Biochemist: This site on the LpdD-like chaperone-like domain-containing protein mixes greasy helical surface with charged side chains and histidine-bearing loops. How does a 94-residue minibinder cover the first without stranding the polar groups?

Target: MSTKVFEVTKAGYSIKAEVTIIGKDLLIALTGGDTPHIGTITWLGKDASSDTTRFPSHHGRFHKDDVLSEVLLKQINPVLPGTCVITAGVHVNGITKEQITASFEMTEELGKDMAAWLATRDFSTEEPRYEHYHKTYQD

Starting binder: QRLNFYNFEINEESVEELAEHLDEAEEELEDGDYGPDDEDGYDYYFEFYFYVYIAKEMALETKNPELRKRIMDILKKYLEDEEFSDFERKLARQ

Predicted complex (target, then binder):
């Protein structure tokens, strides 16, 4: 099981992407700012199905960190070897417009670096084997 | 309704969906009457600027000049004049 950490700093704060390879599948955590957390979870299946859950935050609100997960997926989707699960949680106290814009730029850069790293790896031996024992070969 | 930025083509349909998402995101900000220092508005501003980011990326990426013009017309509705002009210069340099 391989784990790699990518980190970019802009506009006075950092965002990290930690990717863990599990067989041919990816588990990714996007975190950053003053209070890194798990605000959202996004998954993308091999059959192109996908969904996002936004967890509750403060005073009945919901986290929307999944916008960063979409930026990351834009970069890595062409090289995804299997299922991908991304958690995202970035919080900067008193965030400015410049810092919000920087979050997308940082996440794009993280995604490019991750995609380049994924492209150097061979996943062909990680395919699961599904065996069925039944007698169906009759004419 | 999600745009799925990571898995779409730039065509007439996706440009129309972008415009709809920007309208919806701006409407949510207006309905909540959030200011820039309002912590309750934090995620709505994040989402709004995400669609602005997507629009800019689509304009940079597409090779279709008619689609690029439509995207720039959409962006002009939401960007300040100086910000829009700065992006026009960036686009012209690529």
């Amino acid at each position: 099981m391989s784990t790699k950490v990518f980190e970019v700093t802009k506009a006075g704060y950092s965002i990290k992407a930690e990717v863990t390879i599990i067989g041919k599948d990816l588990l990714i955590a996007l975190t950053g700012g003053d209070t890194p957390h798990i605000g959202t979870i996004t998954w993308l299946g091999k059959d192109a199905s996908s969904d996002t859950t936004r967890f509750p935050s403060h005073h009945g609100r919901f986290h929307k960190d999944d916008v960063l997960s979409e930026v990351l997926l834009k970069q890595i989707n062409p090289v995804l070897p299997g299922t991908c699960v991304i958690t995202a949680g970035v919080h900067v106290n008193g965030i400015t417009k410049e810092q919000i814009t920087a979050s997308f730029e940082m996440t794009e850069e993280l995604g490019k670096d991750m995609a380049a790293w994924l492209a150097t790896r061979d996943f062909s031996t990680e395919e699961p084997r599904y065996e069925h024992y039944h007698k169906t070969y009759q004419d | 309704q999600r745009l799925n930025f990571y898995n779409f083509e730039i065509n007439e349909e996706s440009v129309e969906e972008l415009a709809e998402h920007l309208d919806e995101a701006e409407e949510e900000l207006e309905d909540g009457d959030y200011g820039p220092d309002d912590e309750d508005g934090y995620d709505y501003y994040f989402e709004f600027y995400f669609y602005v980011y997507i629009a800019k990326e689509m304009a940079l990426e597409t090779k279709n000049p008619e689609l690029r013009k439509r995207i720039m017309d959409i962006l002009k509705k939401y960007l300040e004049d100086e910000e829009f002009s700065d992006f026009e210069r960036k686009l012209a340099r690529q």

Structural biologist: That depends on its side chains and the target residues they touch. All structures and binding outcomes here are predicted, not measured.

Biochemist: Binder Y53, in helix 2, rests on target V71 and F104 and hydrogen-bonds to E108. Would Y53->W hurt binding?

Structural biologist: No, no real effect is predicted. Tryptophan touches all three without the hydrogen bond, perhaps an even trade. The starting binder remains the working design.

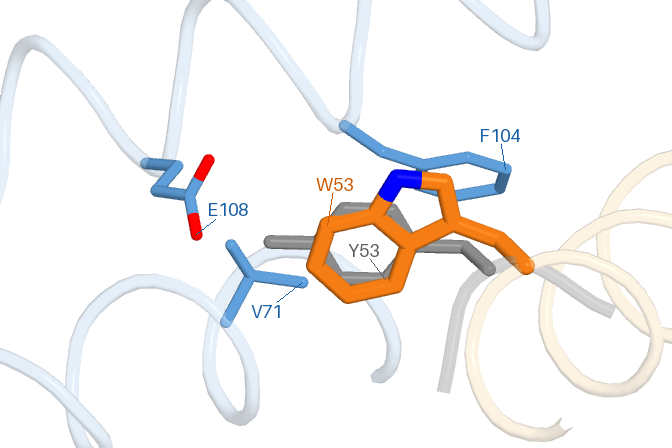
Y53->W beside target V71, F104 and E108, with the old side chain gray, the new orange and target residues blue. Dashes in these pictures mark polar contacts in a single prediction; only those that persist from model to model count as bonds in the text.

Biochemist: Binder Y42, also in helix 2, touches target H91 and I95 and hydrogen-bonds to V92's backbone. Is Y42->Q worth pursuing?

Structural biologist: Yes, it's predicted to bind better, and joins the working design. Glutamine keeps those contacts, so the ring seems unnecessary, while binder D38 gains a salt bridge to target R61.

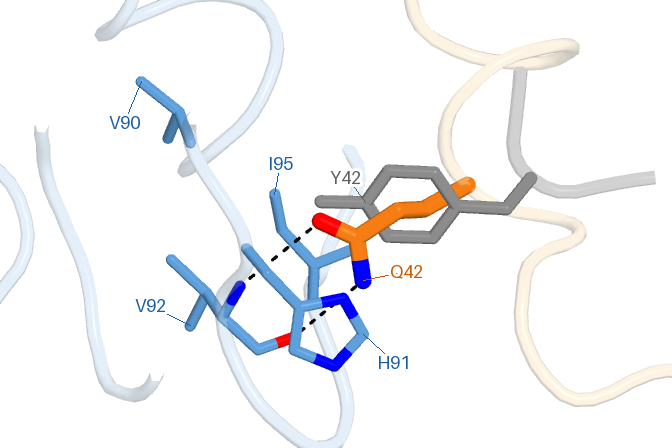
Y42->Q beside target H91, V92 and I95.

Biochemist: Binder R2 contacts target T52 and E70; D43, H63 and K64; Y44, R61 and K64; and F46, I95, I100 and S103. How would you classify R2->Y, D43->V, Y44->E and F46->M together?

Structural biologist: Affinity-reducing, by prediction. Tyrosine meets target D66, V67 and E70, and methionine L68 and I100, but glutamate only grazes R61 and valine loses the hydrogen bond to K64's backbone. A looser hold on that loop may be responsible.

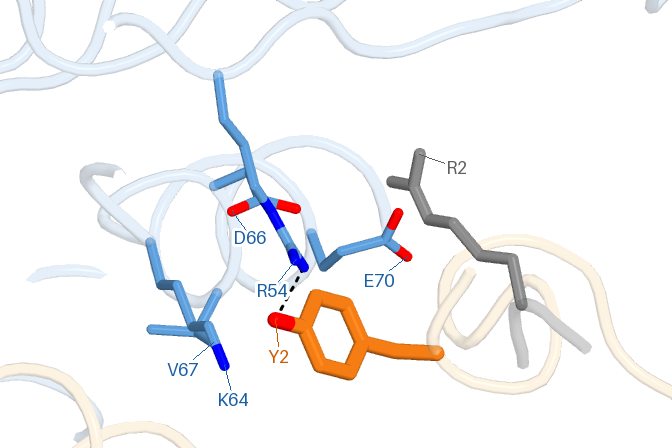
R2->Y near target D66, V67 and E70, with the old binder overlaid on the new pose.

Biochemist: Binder F5 contacts target E70 and K74, E28 pairs with K64, and F50 covers V67, E70, V71 and F104. Up, down or flat for F5->A, E28->L, F50->A and, beside target H91, Q42->E?

Structural biologist: Predicted binding goes far down. Glutamate hydrogen-bonds to target H91, but the V92 bond and E28's salt bridge vanish, and both alanines touch less. No single edit can be blamed.

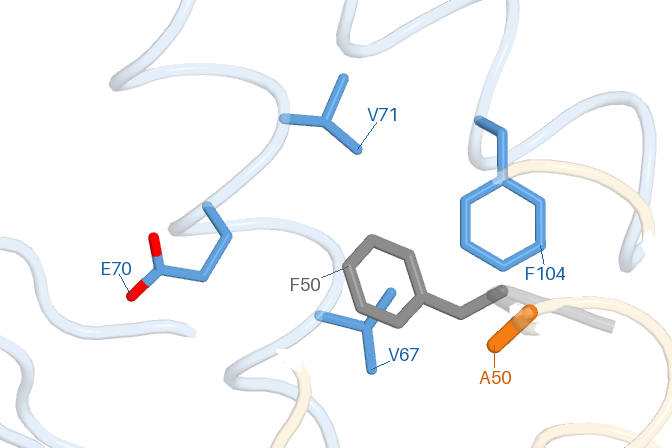
F50->A beside target V67, E70, V71 and F104.

Biochemist: In helix 2, binder D40 touches target H58, E47 pairs with R54 and K64, and E61 with K74. Would a candidate with D40->A, E47->D and E61->R bind less well?

Structural biologist: Yes, far less well in the model. Alanine rests on target R61, arginine finds no lasting partner, and aspartate keeps K64 but loses R54, plausibly because it's too short to span both.

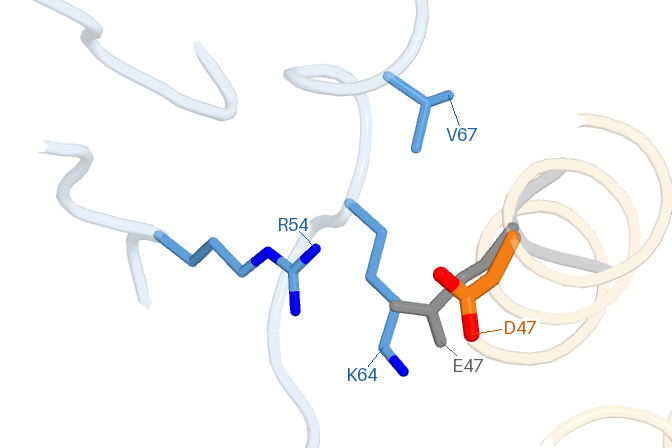
E47->D beside target R54, K64 and V67.

Biochemist: In the binder's loops, N4 grazes target S50 and E70, F5 contacts E70 and K74, and Y34 brushes R61. Would N4->R, F5->Y and Y34->L hurt?

Structural biologist: No, they're expected to help, and all enter the working design. Arginine hydrogen-bonds to target T52 and pairs with E70, tyrosine adds packing against E70 and V71, and leucine still brushes R61. A better-seated N-terminal loop may explain it.

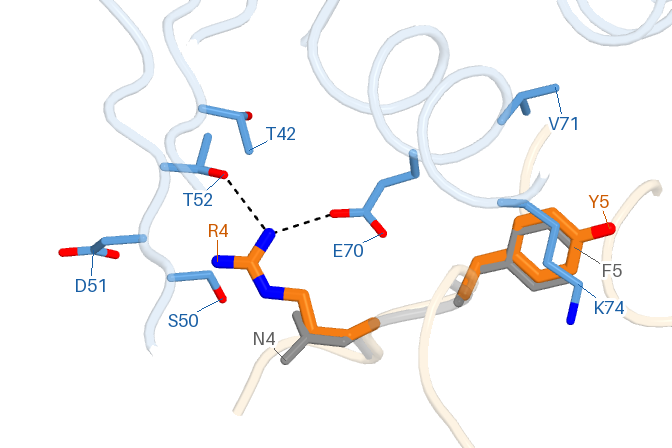
F5->Y and N4->R beside target T52, E70, V71 and K74.

Biochemist: Binder E39 touches target H58, while Q42, D43 and E47 make polar contacts with V92, K64 and R54. Is E39->H, Q42->L, D43->V and E47->F a combination worth pursuing?

Structural biologist: No, it's predicted to bind far worse. Histidine skims target R61 and valine K64; leucine keeps I95 and phenylalanine V67. Greasy side chains can't supply the lost hydrogen bonds and salt bridges, which probably matters.

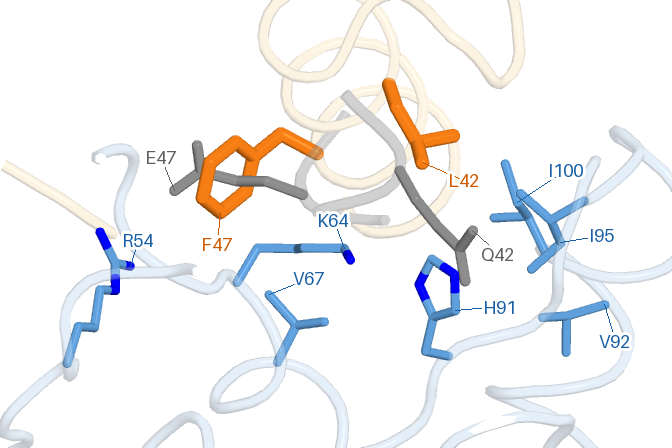
E47->F and Q42->L beside target R54, K64, V67 and I95.

Biochemist: Binder R2 now pairs with target D66 and E70, D40 with R61, and E83 with K97, while Q42 bonds to V92. Classify R2->S, D40->Y, Q42->F and E83->W.

Structural biologist: Strongly affinity-reducing, as computed. Serine loses contact. The aromatics all find packing, and tyrosine hydrogen-bonds to target H59, but that apparently can't repay those salt bridges and the V92 bond.

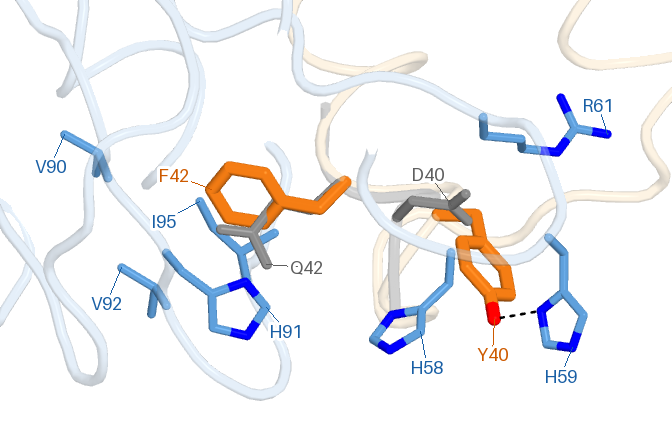
D40->Y and Q42->F beside target H59, R61, H91 and I95.

Biochemist: Binder loop residue E39 leans on target H58. Up, down or flat for E39->D?

Structural biologist: Flat, in the prediction, so E39 stays. Aspartate still reaches target H58, suggesting that length matters little here.

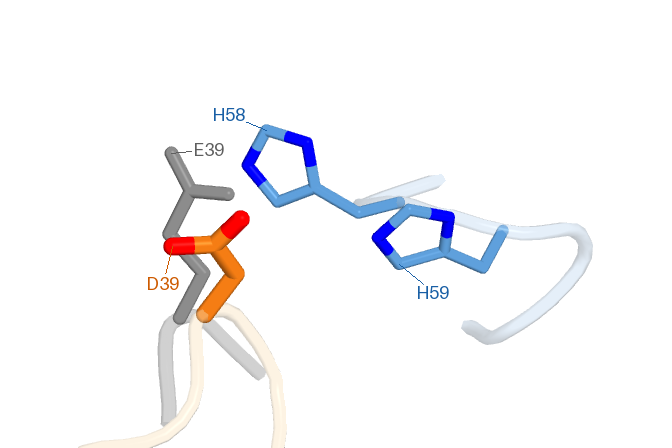
E39->D beside target H58 and H59.

Biochemist: Binder Q42 and D43 hydrogen-bond to target backbone, and E47 bridges R54 and K64. Would Q42->E, D43->K and E47->H weaken binding?

Structural biologist: Yes, the predicted loss is large. Those polar links disappear, leaving glutamate on target I95, histidine on K64 and lysine hardly engaged. Lysine removes a like-charge pairing with target D65, yet may be unwelcome beside K64.

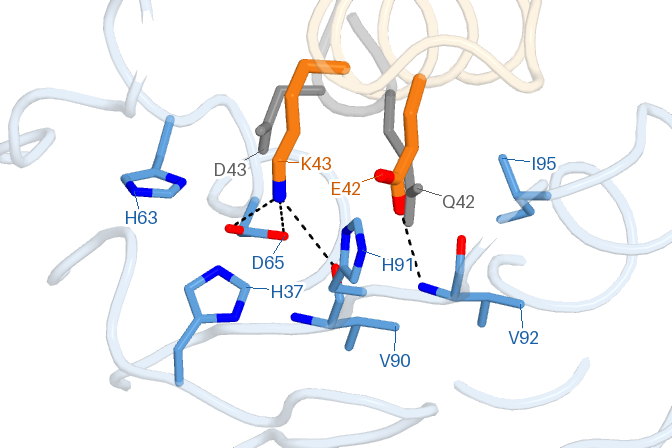
Q42->E and D43->K beside target H63, D65, H91 and I95.

Biochemist: Binder E39 touches target H58, D40 bonds to S57 and pairs with R61, and F50 covers the patch around V67. Would E39->Q, D40->N and F50->D hurt?

Structural biologist: Yes, they're predicted to hurt badly. The amides hydrogen-bond to target H58 and S57, but the R61 salt bridge goes. Aspartate sits against V67 and F104, where shielding a charge from water is probably costly.

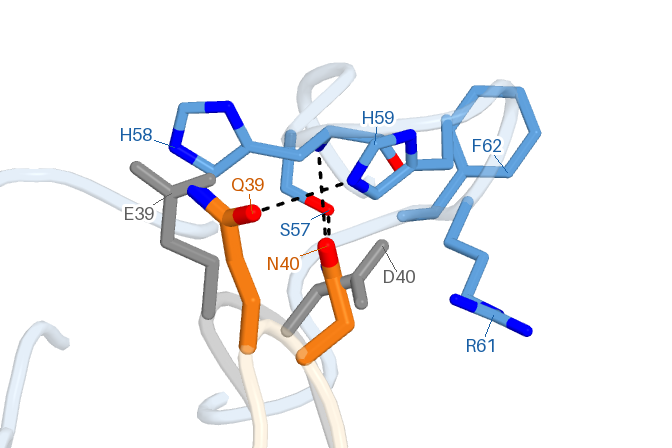
D40->N and E39->Q beside target S57, H58 and R61.

Biochemist: Binder Y6 lies against target L44, E70, L73 and K74 and bonds to S50; P36 grazes I95; F50 covers that same patch; L91 has no steady partner. Is a candidate with Y6->H, P36->I, F50->G and L91->I worth pursuing?

Structural biologist: Yes, modelled binding improves, and it becomes the working design. Histidine hydrogen-bonds to target E70 and, through its backbone, N77. Binder I36 spreads over target I95, T96 and I100, while G50 hardly touches and I91 stays clear. The loop gains may outweigh the lost ring, which is evidently dispensable in this combination.

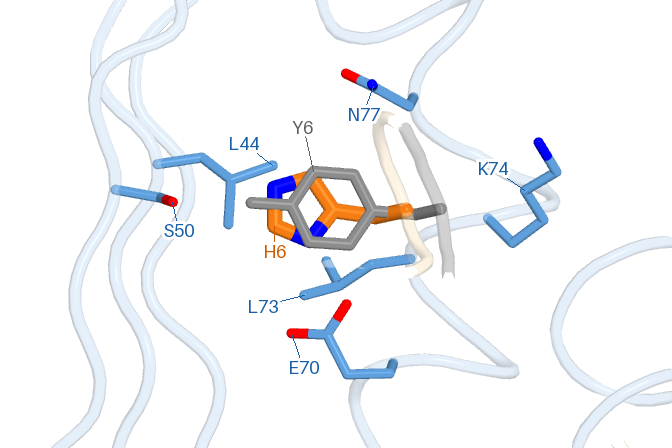
Y6->H beside target L44, E70, L73 and N77.

Biochemist: Binder loop residue D37 only skims target G94 and I95. Classify D37->G.

Structural biologist: Neutral, by prediction, so D37 stays. Glycine makes no lasting contact, but there was probably little to lose.

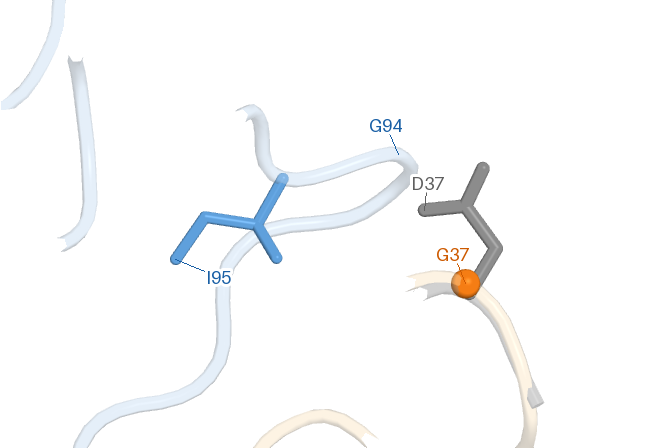
D37->G beside target G94 and I95.

Biochemist: Binder F46, in helix 2, now nestles among target V90, I95, I100 and F104. Up, down or flat for F46->L?

Structural biologist: Computed binding is flat, and F46 stays. Leucine keeps target F104 and shifts toward D65 and L68, so a different hydrophobic shape seems acceptable.

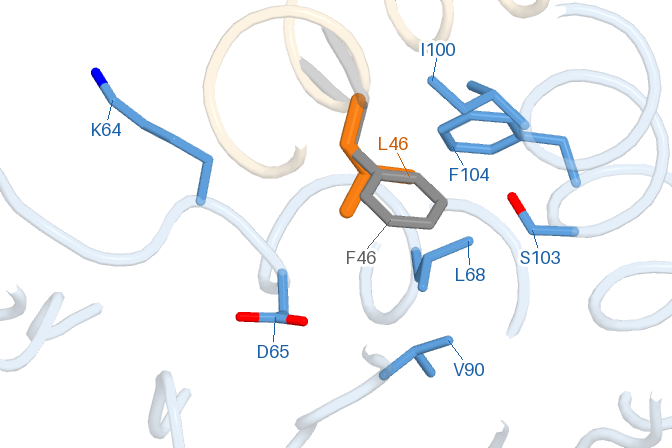
F46->L beside target D65, L68, I100 and F104.

Biochemist: Binder R2 now rests on target T52 and R54, F8's backbone bonds to K74, L34 brushes R61, and E57 sits near like-charged E108. Would a candidate with R2->V, F8->A, L34->E and E57->Y bind less well?

Structural biologist: Yes, far less well, the prediction says. Valine keeps the packing, glutamate pairs with target R61, and tyrosine meets K74. Hydrogen bonds to K74, H58 and H59 go, but the contacts don't clearly explain so large a drop.

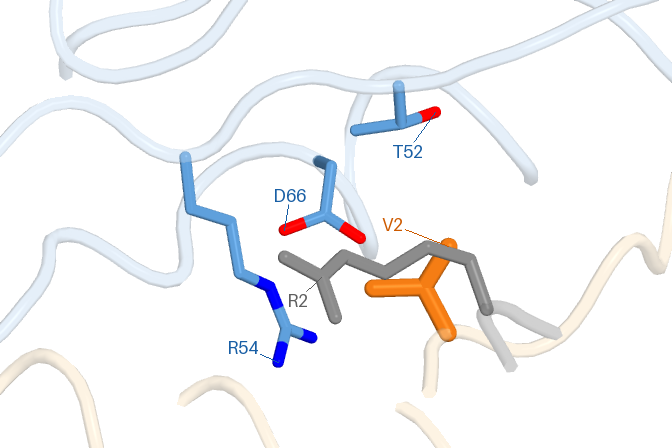
R2->V beside target T52, R54 and D66.

Biochemist: Binder L34 and Y45 graze target R61 and I100 respectively, D43 bonds to H63 and K64, and Y44 lies on R61 and K64. Would L34->S, D43->T, Y44->I and Y45->D hurt?

Structural biologist: Yes, they're predicted to hurt. Serine and aspartate engage target K64, threonine moves to S57 and R61, and isoleucine to I95 and I100. Such swapping of partners suggests that helix 2 sits differently.

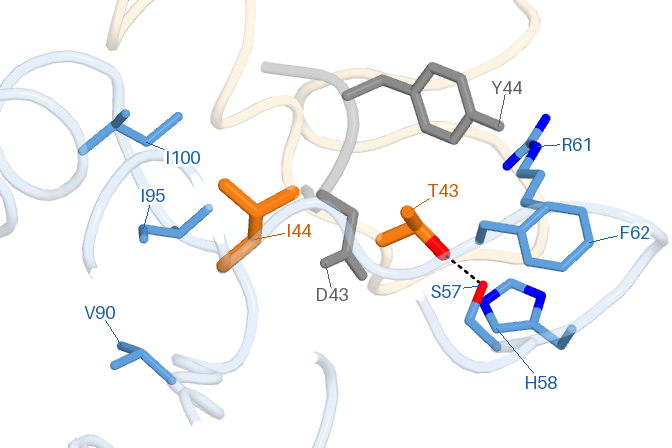
D43->T and Y44->I beside target S57, R61, I95 and I100.

Biochemist: With binder Y44 on that basic pair, F46 in its hydrophobic patch and Y51 on target V67, are Y44->D, F46->D and Y51->V worth pursuing together?

Structural biologist: No, expected binding is far worse. Binder D44 pairs with target R61 and K64, but valine loses contact and binder D46 lands near target D65. Trading hydrophobic packing for repulsion is a likely cost.

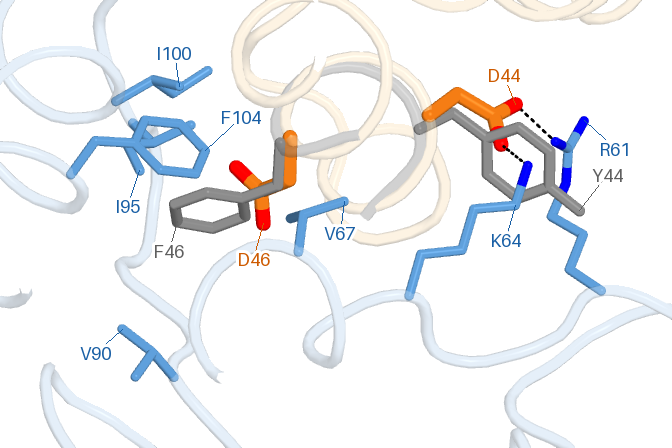
F46->D and Y44->D beside target R61, K64, I100 and F104.

Biochemist: Binder E28, in helix 1, pairs with target K64; I36 covers I95, T96 and I100; Y44 touches R61 and K64. Classify E28->L, I36->T and Y44->F.

Structural biologist: Strongly affinity-reducing in the model. Phenylalanine keeps its partners, but leucine forfeits the salt bridge and threonine most of the packing. Either loss could contribute.

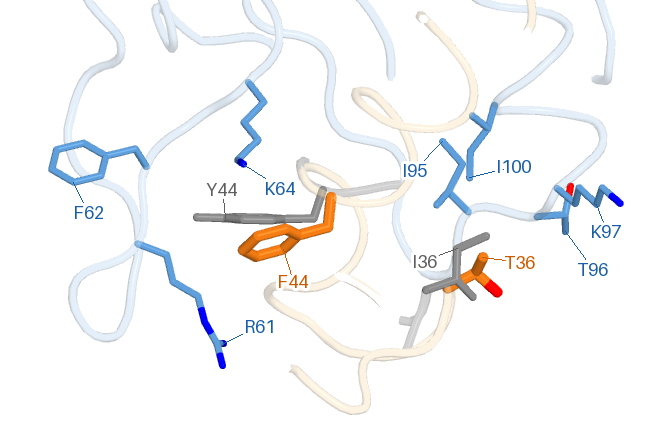
Y44->F and I36->T beside target R61, K64, I95 and I100.

Biochemist: Binder D37 skims target G94 and I95, E39 now hydrogen-bonds to H58 and H59, and Y53 to E108. Up, down or flat for D37->V, E39->H and Y53->F?

Structural biologist: Flat, as predicted, so the working design stands. Valine meets target G94, histidine H58, and phenylalanine V71, F104, E105 and E108. Added packing may offset the lost hydrogen bonds.

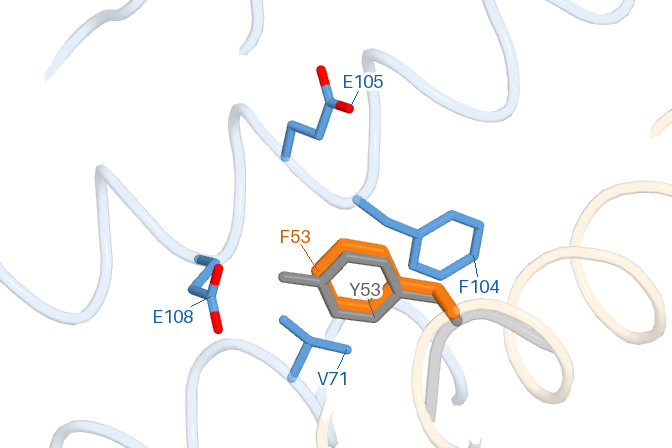
Y53->F beside target V71, F104, E105 and E108.

Biochemist: Which design comes out best overall?

Structural biologist: The one carrying N4->R, F5->Y, Y6->H, Y34->L, P36->I, Y42->Q, F50->G and L91->I. It's predicted to bind far better than the start, with a confidently modelled interface.

Final binder: QRLRYHNFEINEESVEELAEHLDEAEEELEDGDLGIDDEDGQDYYFEFYGYVYIAKEMALETKNPELRKRIMDILKKYLEDEEFSDFERKIARQ

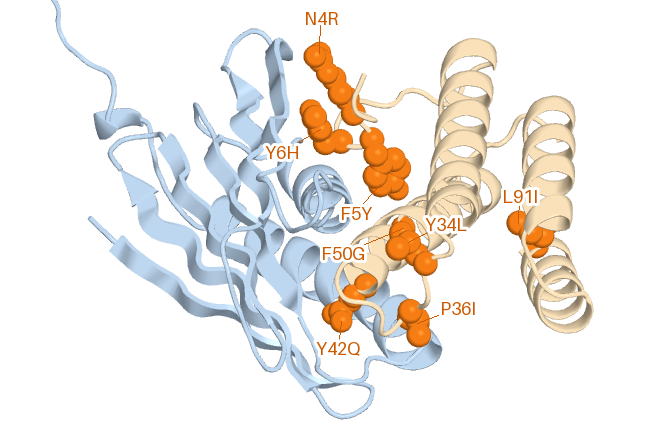
The final complex, with the target pale blue, the binder pale orange and side chains differing from the start as orange spheres.

Biochemist: So what does this target want from a binder?

Structural biologist: The predictions favor acidic binder residues facing the target's basic ones: D40 at R61, E28 and D43 at K64, and E47 spanning R54 and K64, with binder Y44 packed alongside. Every candidate altering one of these fares worse, though always with other edits present. At binder position 42, glutamine bonding to target V92's backbone is the only improvement traced to a single edit.

They also favor hydrophobic side chains at binder 36 and 46, against the surface formed by target I95, I100 and F104, and an aromatic at binder 53. Binder Y5, H6 and F8 hold the N-terminal loop along target E70 to N77, largely through backbone hydrogen bonds and ring packing. Binder 37 and 39 tolerate change, and 50 can do without a ring. The predictions argue against acids at binder 46 or 50, and against trading helix 2's salt bridges and hydrogen bonds at positions 40 to 47 for greasy bulk.